The target is the fibronectin type-III domain of human interleukin-27 subunit beta, a protein that pairs with a partner subunit to form the cytokine interleukin-27. The binder is an antibody Fv, one heavy-chain variable domain and one light-chain variable domain. Residues are numbered sequentially along each chain as shown, not by an antibody numbering scheme.

Target sequence: PPAALTLPRVQCRASRYPIAVDCSWTLPPAPNSTSPVSFIATYRLGMAARGHSWPCLQQTPTSTSCTITDVQLFSMAPYVLNVTAVHPWGSSSSFVPFITEHIIKPD

Starting design: VH: QVQLQQSGAELMKPGASVKISCKSTGYTFIIYFDEWIKQRPGHGLEWIGEIIPVIGNANYNEKFKGKATFTADTSSNTAYMQLSSLTFEDSAVYYCARLPLRVYYGAIYYWGQGTSVTVSS VL: DIVMTQSPSSLSASLGGRVTITCKASQDAGKHRGWYQHRPGKGPRLLIHYNSKLQPGIPSRFSGGGSGRDYSFNISNLEPEDIATYYCLQEFTEWTFGGGTKLEIK

Predicted complex (target, then binder):
């Protein structure tokens, strides 16, 4: 491969709690790479993040943000967001655990 | 109309392996979950697991770890499930289902017609 | 793991009538629950998703709902095509299905 894969640096905030959780990321540039990058954002619920994965809604495949719109109220359930940067030769993933009630930002 | 076409019925002996395919017609999925479900009479429906073919990430129900293996051929828009070391309890109808990960198409599952696997001596 | 206890296991009803199927979860699964129809010789068909949302193309005579751990599913104006086994589902963790309800129409 032309360069080592870099990991997305992800942040999530429950700025619209309980309606939504908004997540965003940056991808550090890889040396000697001009290839386009797309992202796949998914999440899992529950202990040890086992179970069915759900989409974190992106506007386009190249968006650097996504929204979780079906937040379970007052659950204290752990979420794990997975953001995967997809290159023609490979992919890299960041796993970001959070509890929505812990990432609420007061106004 | 979008349809998922699964491979045909299989008659198998105990200890063998079988590979079931799931291919789209009428729509080319690019970024999606491919889900696998087992339906055995008297035992209801069971979720086997899922794969995201474009990245190869698979997630298995603990009950099926070691039994089921998911693979995919993205160029042919086909996903596969292999069942190993078949026993009589693996006799069932197996379904695939897909959820596209595009924002404007989310939350709609498309289902295959099912593949019957019969394990007998 | 979340156990889904579905009742009744079978029922019989008249054409044009109404039936109710219930499902109780061992833990609250929030809105991550739904209902499936499985007719013999056909693939399963998702009827209700995310607690009470009808899937595209599903007649409004099918409905679902409930709160907490208690889920309900109703079919009104029963038609011959409704002869099937119906399953509740939770998707909060690993998918787990109820035991099914076999519906007969007299």

The starting design does not sit anywhere in particular: the model finds no way of docking it on the target that can be trusted, so there are no starting contacts to describe. Every structure here is a computer model, and every effect on binding is a computational judgment drawn from how a structure prediction model rates the interface; nothing has been measured. Each mutant is compared with the current lead, the best design up to that point.

The first mutant carries heavy-chain F33Y, in CDR-H1. It is predicted to diminish binding, so the starting design remains the current lead. The mutation keeps the aromatic ring and adds a hydroxyl group. Neither version has a trustworthy docked structure, so the contacts cannot explain the loss. At most, one may infer that a more polar ring is less welcome here.

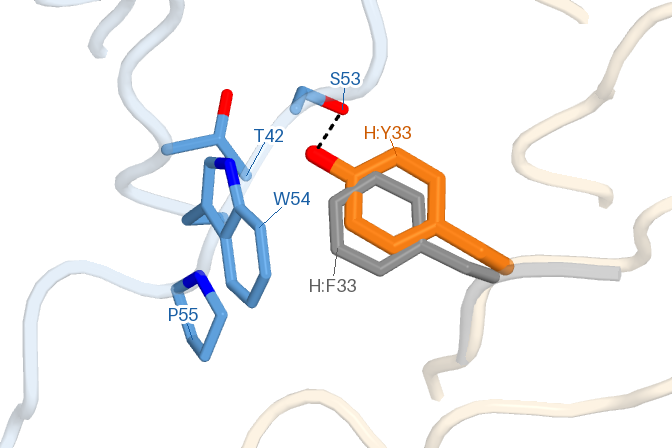
Close-up of heavy-chain F33Y with target residues Thr42, Ser53, Trp54 and Pro55; the old side chain is gray, the new one orange and the target's residues blue. In every panel, a dashed line is a polar contact in that particular model; a bond that most other predictions lack is treated as absent in the text.

Next comes heavy-chain R102L, in CDR-H3. This mutation is predicted to boost binding, and the mutant becomes the current lead. Arg102 has no dependable contacts to compare, but Leu102 is modelled packing against target Gln58, Thr60 and Pro61. A plausible reason is that leucine offers a compact nonpolar surface to this patch without the cost of burying a positive charge.

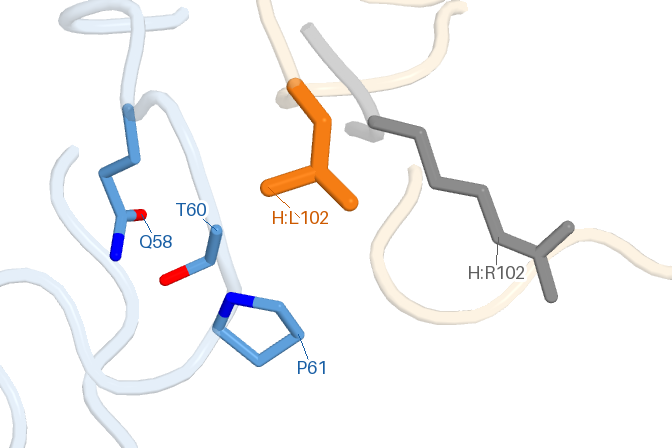
Close-up of heavy-chain R102L with target residues Gln58, Thr60 and Pro61.

The following mutant tests light-chain H32L, in CDR-L1, and the prediction is neutral; the current lead stands. His32 packs on target Leu45. Leu32 keeps that contact and adds target Gln72, while heavy-chain Leu99 loses its packing on target Trp54. The small gain and the small loss may simply offset each other.

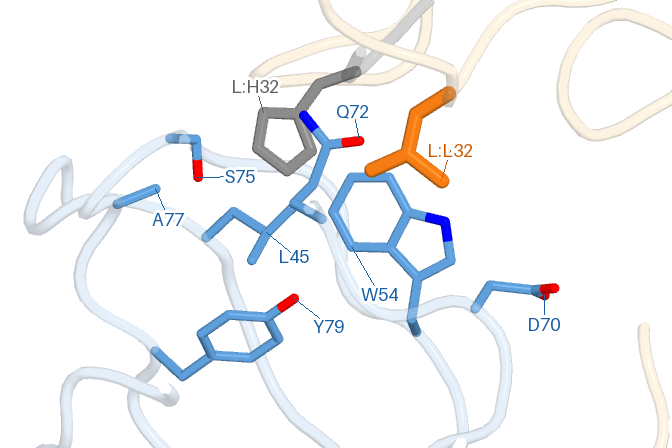
Close-up of light-chain H32L with target residues Leu45, Trp54, Asp70, Gln72, Ser75, Ala77 and Tyr79.

Light-chain Y50L, in CDR-L2, is also computed to be neutral, and the current lead is unchanged. Tyr50 hydrogen-bonds to the backbone of target Asp70 and Gln72 and packs on Asp70 and Val71. Leu50 cannot make side-chain hydrogen bonds; it packs on target Trp54 and Asp70 instead. The new nonpolar contact with Trp54 perhaps makes up for the lost polar ones.

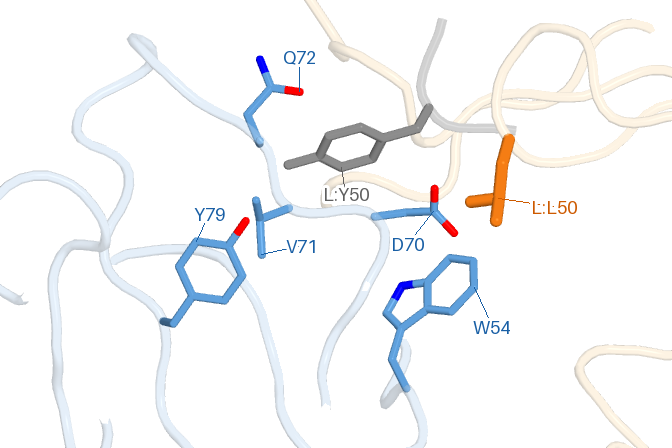
Close-up of light-chain Y50L with target residues Trp54, Asp70, Val71, Gln72 and Tyr79.

Light-chain position 32 now receives a different side chain, H32R. Predicted affinity is higher, and this mutant becomes the current lead. Where His32 only packs on target Leu45, Arg32 hydrogen-bonds to the side chains of target Tyr43 and Tyr79 and to the backbone of Asp70, and packs on Tyr43, Leu45 and Trp54. Heavy-chain Leu99 again loses Trp54, as it does with H32L. The likely advantage is that arginine is long and polar enough to satisfy several hydrogen-bonding partners at once, which leucine at the same position cannot do.

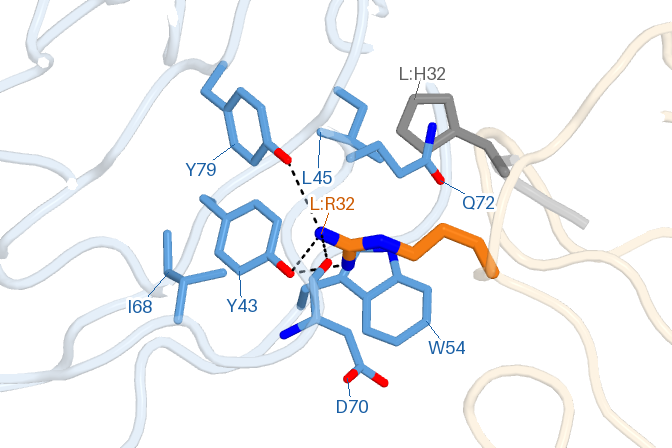
Close-up of light-chain H32R with target residues Tyr43, Leu45, Trp54, Ile68, Asp70, Gln72 and Tyr79.

Light-chain A29V, also in CDR-L1, is predicted to make no real difference, so the mutation is not carried forward. Ala29 only grazes target Gln72, and Val29 has no lasting contact with the target. With so little at stake on either side, a flat result is unsurprising.

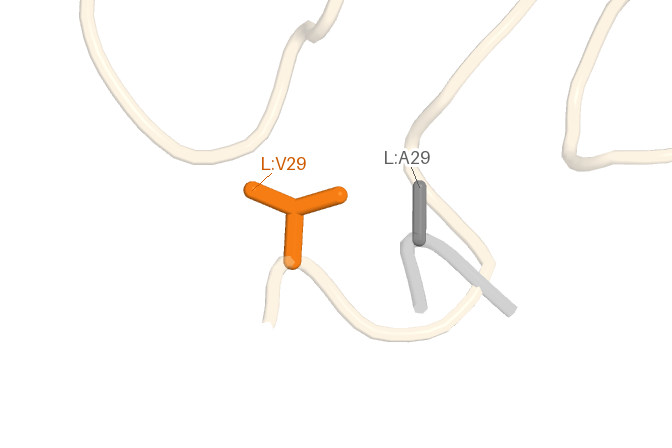
Close-up of light-chain A29V, with no target residue close enough to be drawn.

In CDR-H1, heavy-chain I31F is computed to be neutral, and the current lead stays in place. Ile31 packs on target Ile40 and Pro61; Phe31 holds both and also reaches Ser38. The larger aromatic side chain fits, but the extra contact appears to add little, perhaps because the isoleucine already covers the nonpolar part of the patch.

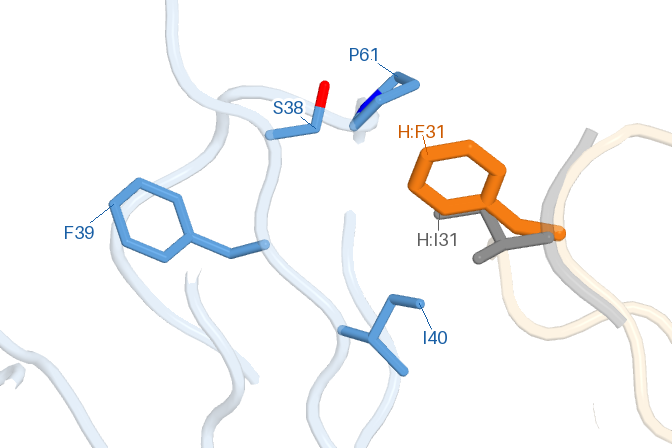
Close-up of heavy-chain I31F with target residues Ser38, Phe39, Ile40 and Pro61.

Light-chain position 50 returns with Y50F, which is predicted to be beneficial and gives a new current lead. With Arg32 in place, Tyr50 is modelled with nothing more than packing on target Asp70. Phe50, the same ring without its hydroxyl, packs on Asp70, Val71 and Gln72. Nearby, light-chain Lys31 now packs on Gln72 and light-chain His49 hydrogen-bonds to Asp70, while heavy-chain Glu50 gives up a hydrogen bond to target His52. One inference is that the hydroxyl has no partner here, so a purely nonpolar ring settles more easily.

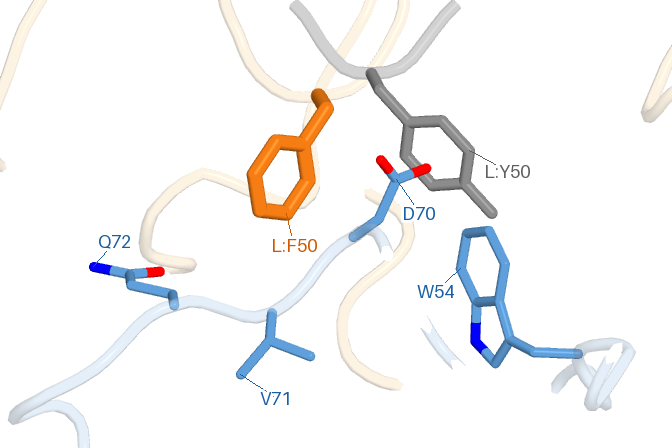
Close-up of light-chain Y50F with target residues Trp54, Asp70, Val71 and Gln72.

The next mutant combines two heavy-chain mutations, F29S in CDR-H1 and V54A in CDR-H2. Together, F29S/V54A is predicted to boost binding, and the pair enters the current lead. Phe29 has no lasting target contact, and Ser29 merely grazes target Pro61. Val54 packs on target Ile40, whereas Ala54 scarcely reaches it. The larger changes lie elsewhere on the heavy chain: Glu50 forms a salt bridge with target Arg44, Ala107 packs on Leu57, and Ile55 exchanges Ile40 and Val86 for Thr84, while Phe33 loses Pro55. Smaller side chains may let the loops resettle so that these opposite charges meet, but the two mutations are never tested apart, so neither can claim the gain.

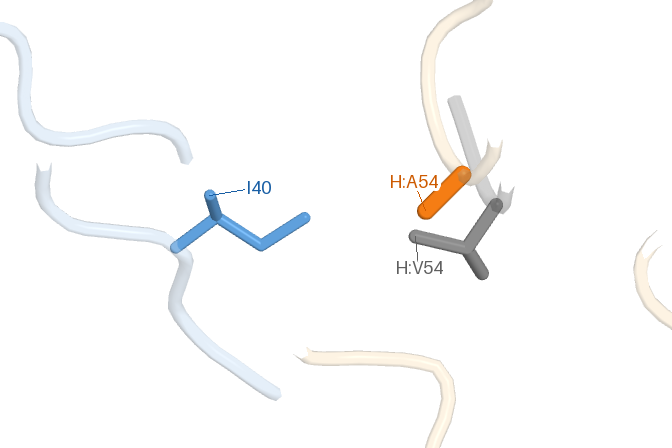
Close-up of heavy-chain V54A with target residue Ile40.

Light-chain T93H, in CDR-L3, leaves predicted affinity about where it was, and the current lead keeps its threonine. Thr93 and target His52 share a backbone-to-backbone hydrogen bond, which survives the mutation. His93 adds packing on target Leu45 and a hydrogen bond to that residue's backbone, and heavy-chain Phe33 regains Pro55. Why these additions bring no predicted benefit is not clear from the contacts.

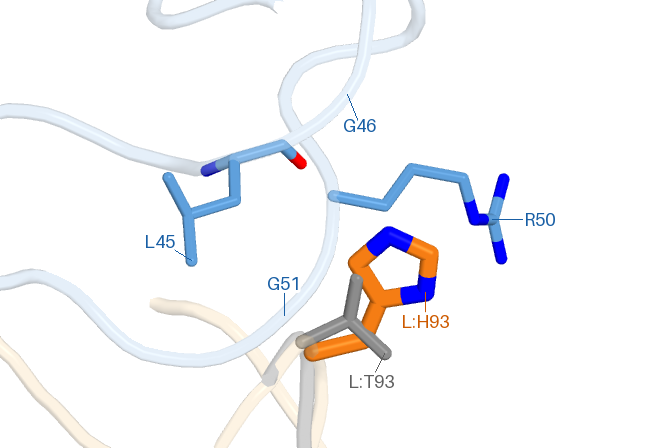
Close-up of light-chain T93H with target residues Leu45, Gly46, Arg50 and Gly51.

Heavy-chain N59E, in CDR-H2, is likewise predicted to be neutral, and the current lead holds. Asn59 packs on target Arg44 and hydrogen-bonds to the backbone of Gly51. Glu59 keeps both, packs on Arg50 and Gly51 too, and forms a salt bridge with Arg44. That looks attractive on paper, yet heavy-chain Glu50 already pairs with Arg44, so a second negative charge may be largely redundant.

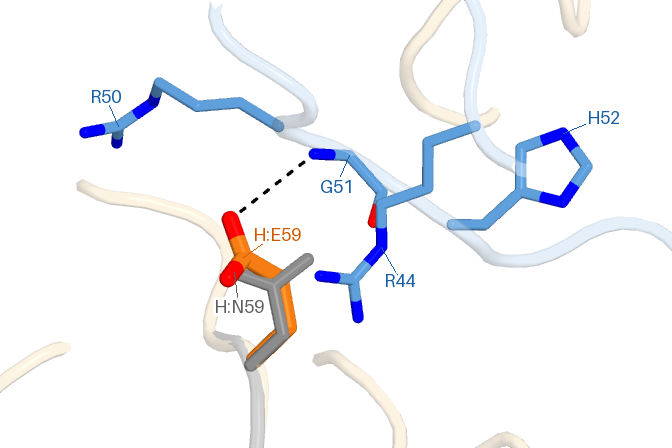
Close-up of heavy-chain N59E with target residues Arg44, Arg50, Gly51 and His52.

Light-chain E91K, in CDR-L3, is computed to be strongly unfavorable, and the current lead is kept. Glu91 packs on target His52 and Trp54, and its backbone hydrogen-bonds to His52. With Lys91, the model no longer finds a docked arrangement it can trust, so there are no new contacts to compare. Reversing the charge at the center of this contact is the probable cause, though that remains an inference.

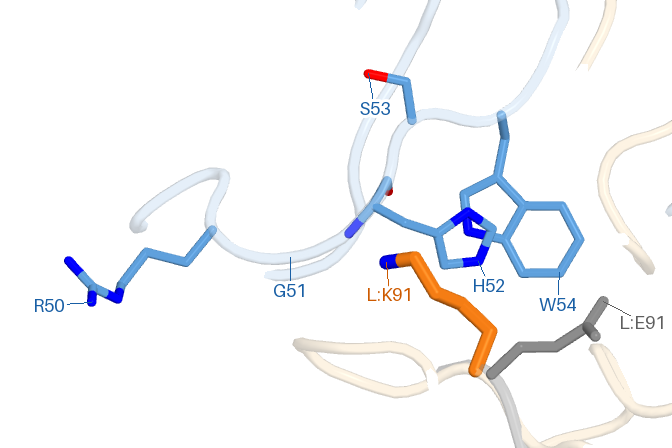
Close-up of light-chain E91K, with the mutant laid onto the earlier design's pose and target residues Arg50, Gly51, His52, Ser53 and Trp54.

Heavy-chain position 31 is revisited with I31T, and the mutation is predicted to be neutral; isoleucine stays in the current lead. Thr31 keeps the packing on target Pro61 but gives up Ile40. The smaller, more polar side chain seems to be tolerated, which suggests that the Ile40 contact from this position carries little weight.

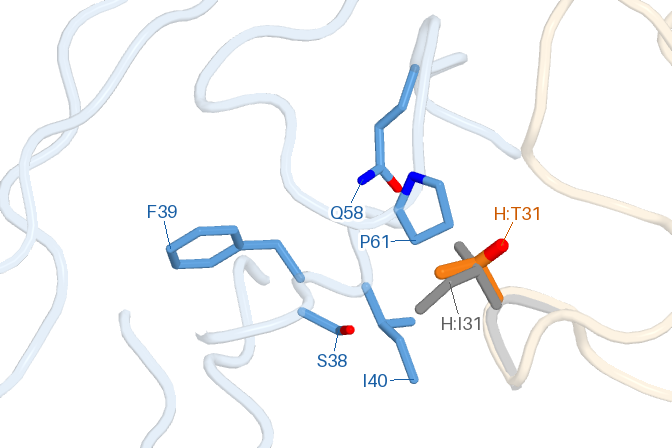
Close-up of heavy-chain I31T with target residues Ser38, Phe39, Ile40, Gln58 and Pro61.

Another double mutant joins heavy-chain I31E with light-chain R32G. I31E/R32G is predicted to be deleterious, so the current lead is untouched. Glu31 still packs on target Ile40 and Pro61. Gly32, having no side chain, loses every contact that Arg32 makes with Tyr43, Leu45, Trp54, Asp70 and Tyr79, and only grazes Phe74. The heavy chain gains some contacts, with Phe33 on Pro55 and both Glu35 and Glu50 hydrogen-bonding to His52, but Glu50 loses its salt bridge with Arg44 and Ala107 loses Leu57. Light-chain His49 also loses its hydrogen bond to Asp70. The missing arginine is a reasonable suspect, but a negative charge against nonpolar Ile40 and Pro61 may contribute, and this mutant cannot separate the two.

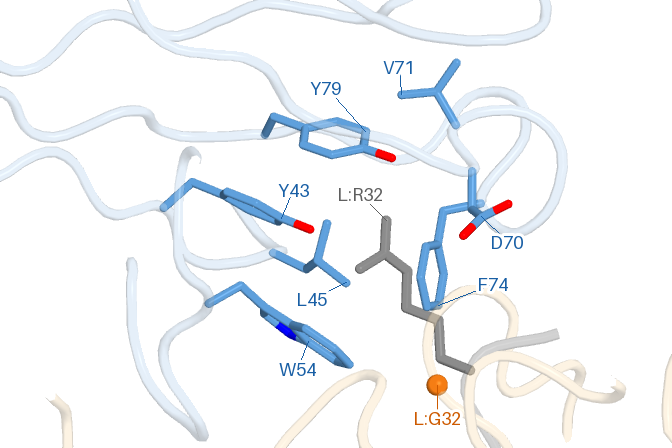
Close-up of light-chain R32G with target residues Tyr43, Leu45, Trp54, Asp70, Val71, Phe74 and Tyr79.

Heavy-chain N59Q lengthens the side chain while keeping its amide, and the predicted effect is neutral; the current lead keeps Asn59. Gln59 packs on target Arg50 and Gly51, but loses the packing on Arg44 and the hydrogen bond to the backbone of Gly51. As with glutamate here, the contacts shift while the prediction barely moves, so this position seems forgiving.

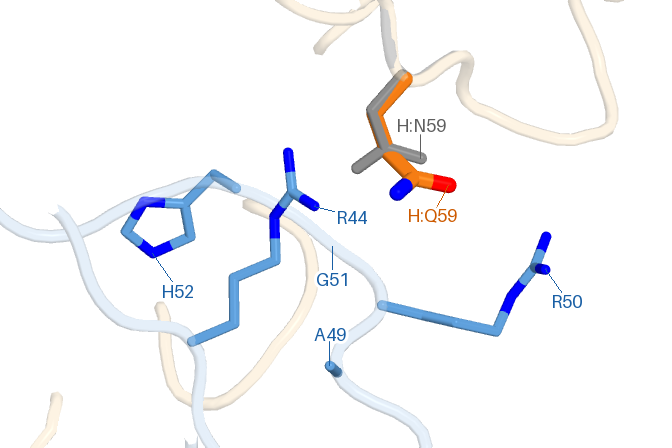
Close-up of heavy-chain N59Q with target residues Arg44, Ala49, Arg50, Gly51 and His52.

The overall best design is therefore the one carrying heavy-chain F29S, V54A and R102L with light-chain H32R and Y50F. Its predicted affinity is far higher than that of the starting design, and its modelled interface is now a confident one.

Final design: VH: QVQLQQSGAELMKPGASVKISCKSTGYTSIIYFDEWIKQRPGHGLEWIGEIIPAIGNANYNEKFKGKATFTADTSSNTAYMQLSSLTFEDSAVYYCARLPLLVYYGAIYYWGQGTSVTVSS VL: DIVMTQSPSSLSASLGGRVTITCKASQDAGKRRGWYQHRPGKGPRLLIHFNSKLQPGIPSRFSGGGSGRDYSFNISNLEPEDIATYYCLQEFTEWTFGGGTKLEIK

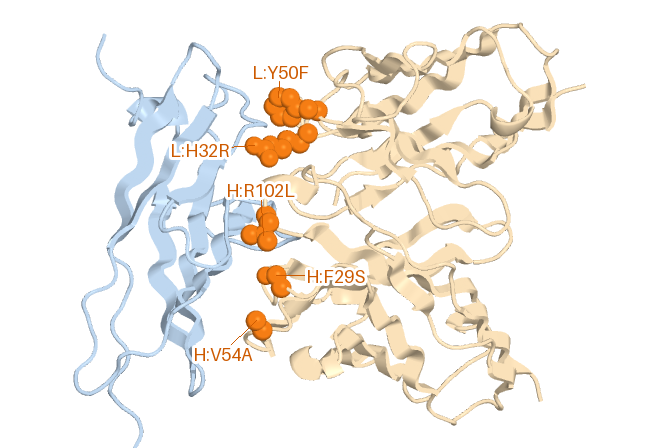
The whole final complex, with the target in pale blue, the binder in pale orange, and the side chains that differ from the start shown as orange spheres.

What does this target want from a binder? The predictions favor a nonpolar CDR-H3 tip: heavy-chain Leu101, Leu102 and Val103 lie along target residues 55 to 61, and leucine is preferred to arginine at 102. In CDR-H1, they favor phenylalanine over tyrosine at heavy-chain 33, which in the final model packs on Thr42, Ser53 and Trp54. In CDR-H2, Glu50 supplies the negative charge that meets target Arg44.

On the light chain, position 32 wants a long side chain rich in hydrogen-bonding capacity; arginine is favored over histidine, and leucine brings no gain. Position 50 favors a phenylalanine ring against Asp70, Val71 and Gln72, at least once Arg32 is present. Position 91 should keep its glutamate beside His52 and Trp54; a lysine there is the change to avoid most firmly.

Other positions leave room. Heavy-chain 31 accepts isoleucine, phenylalanine or threonine, with glutamate in doubt because it is tested only alongside the loss of Arg32. Heavy-chain 59 accepts asparagine, glutamate or glutamine, and light-chain 93 accepts threonine or histidine. Small side chains at heavy-chain 29 and 54 are favored as a pair, with their separate shares unknown. The wider lesson is that an added contact does not guarantee a better prediction: what counts is whether the side chain's charge, size and polarity suit the surface it meets.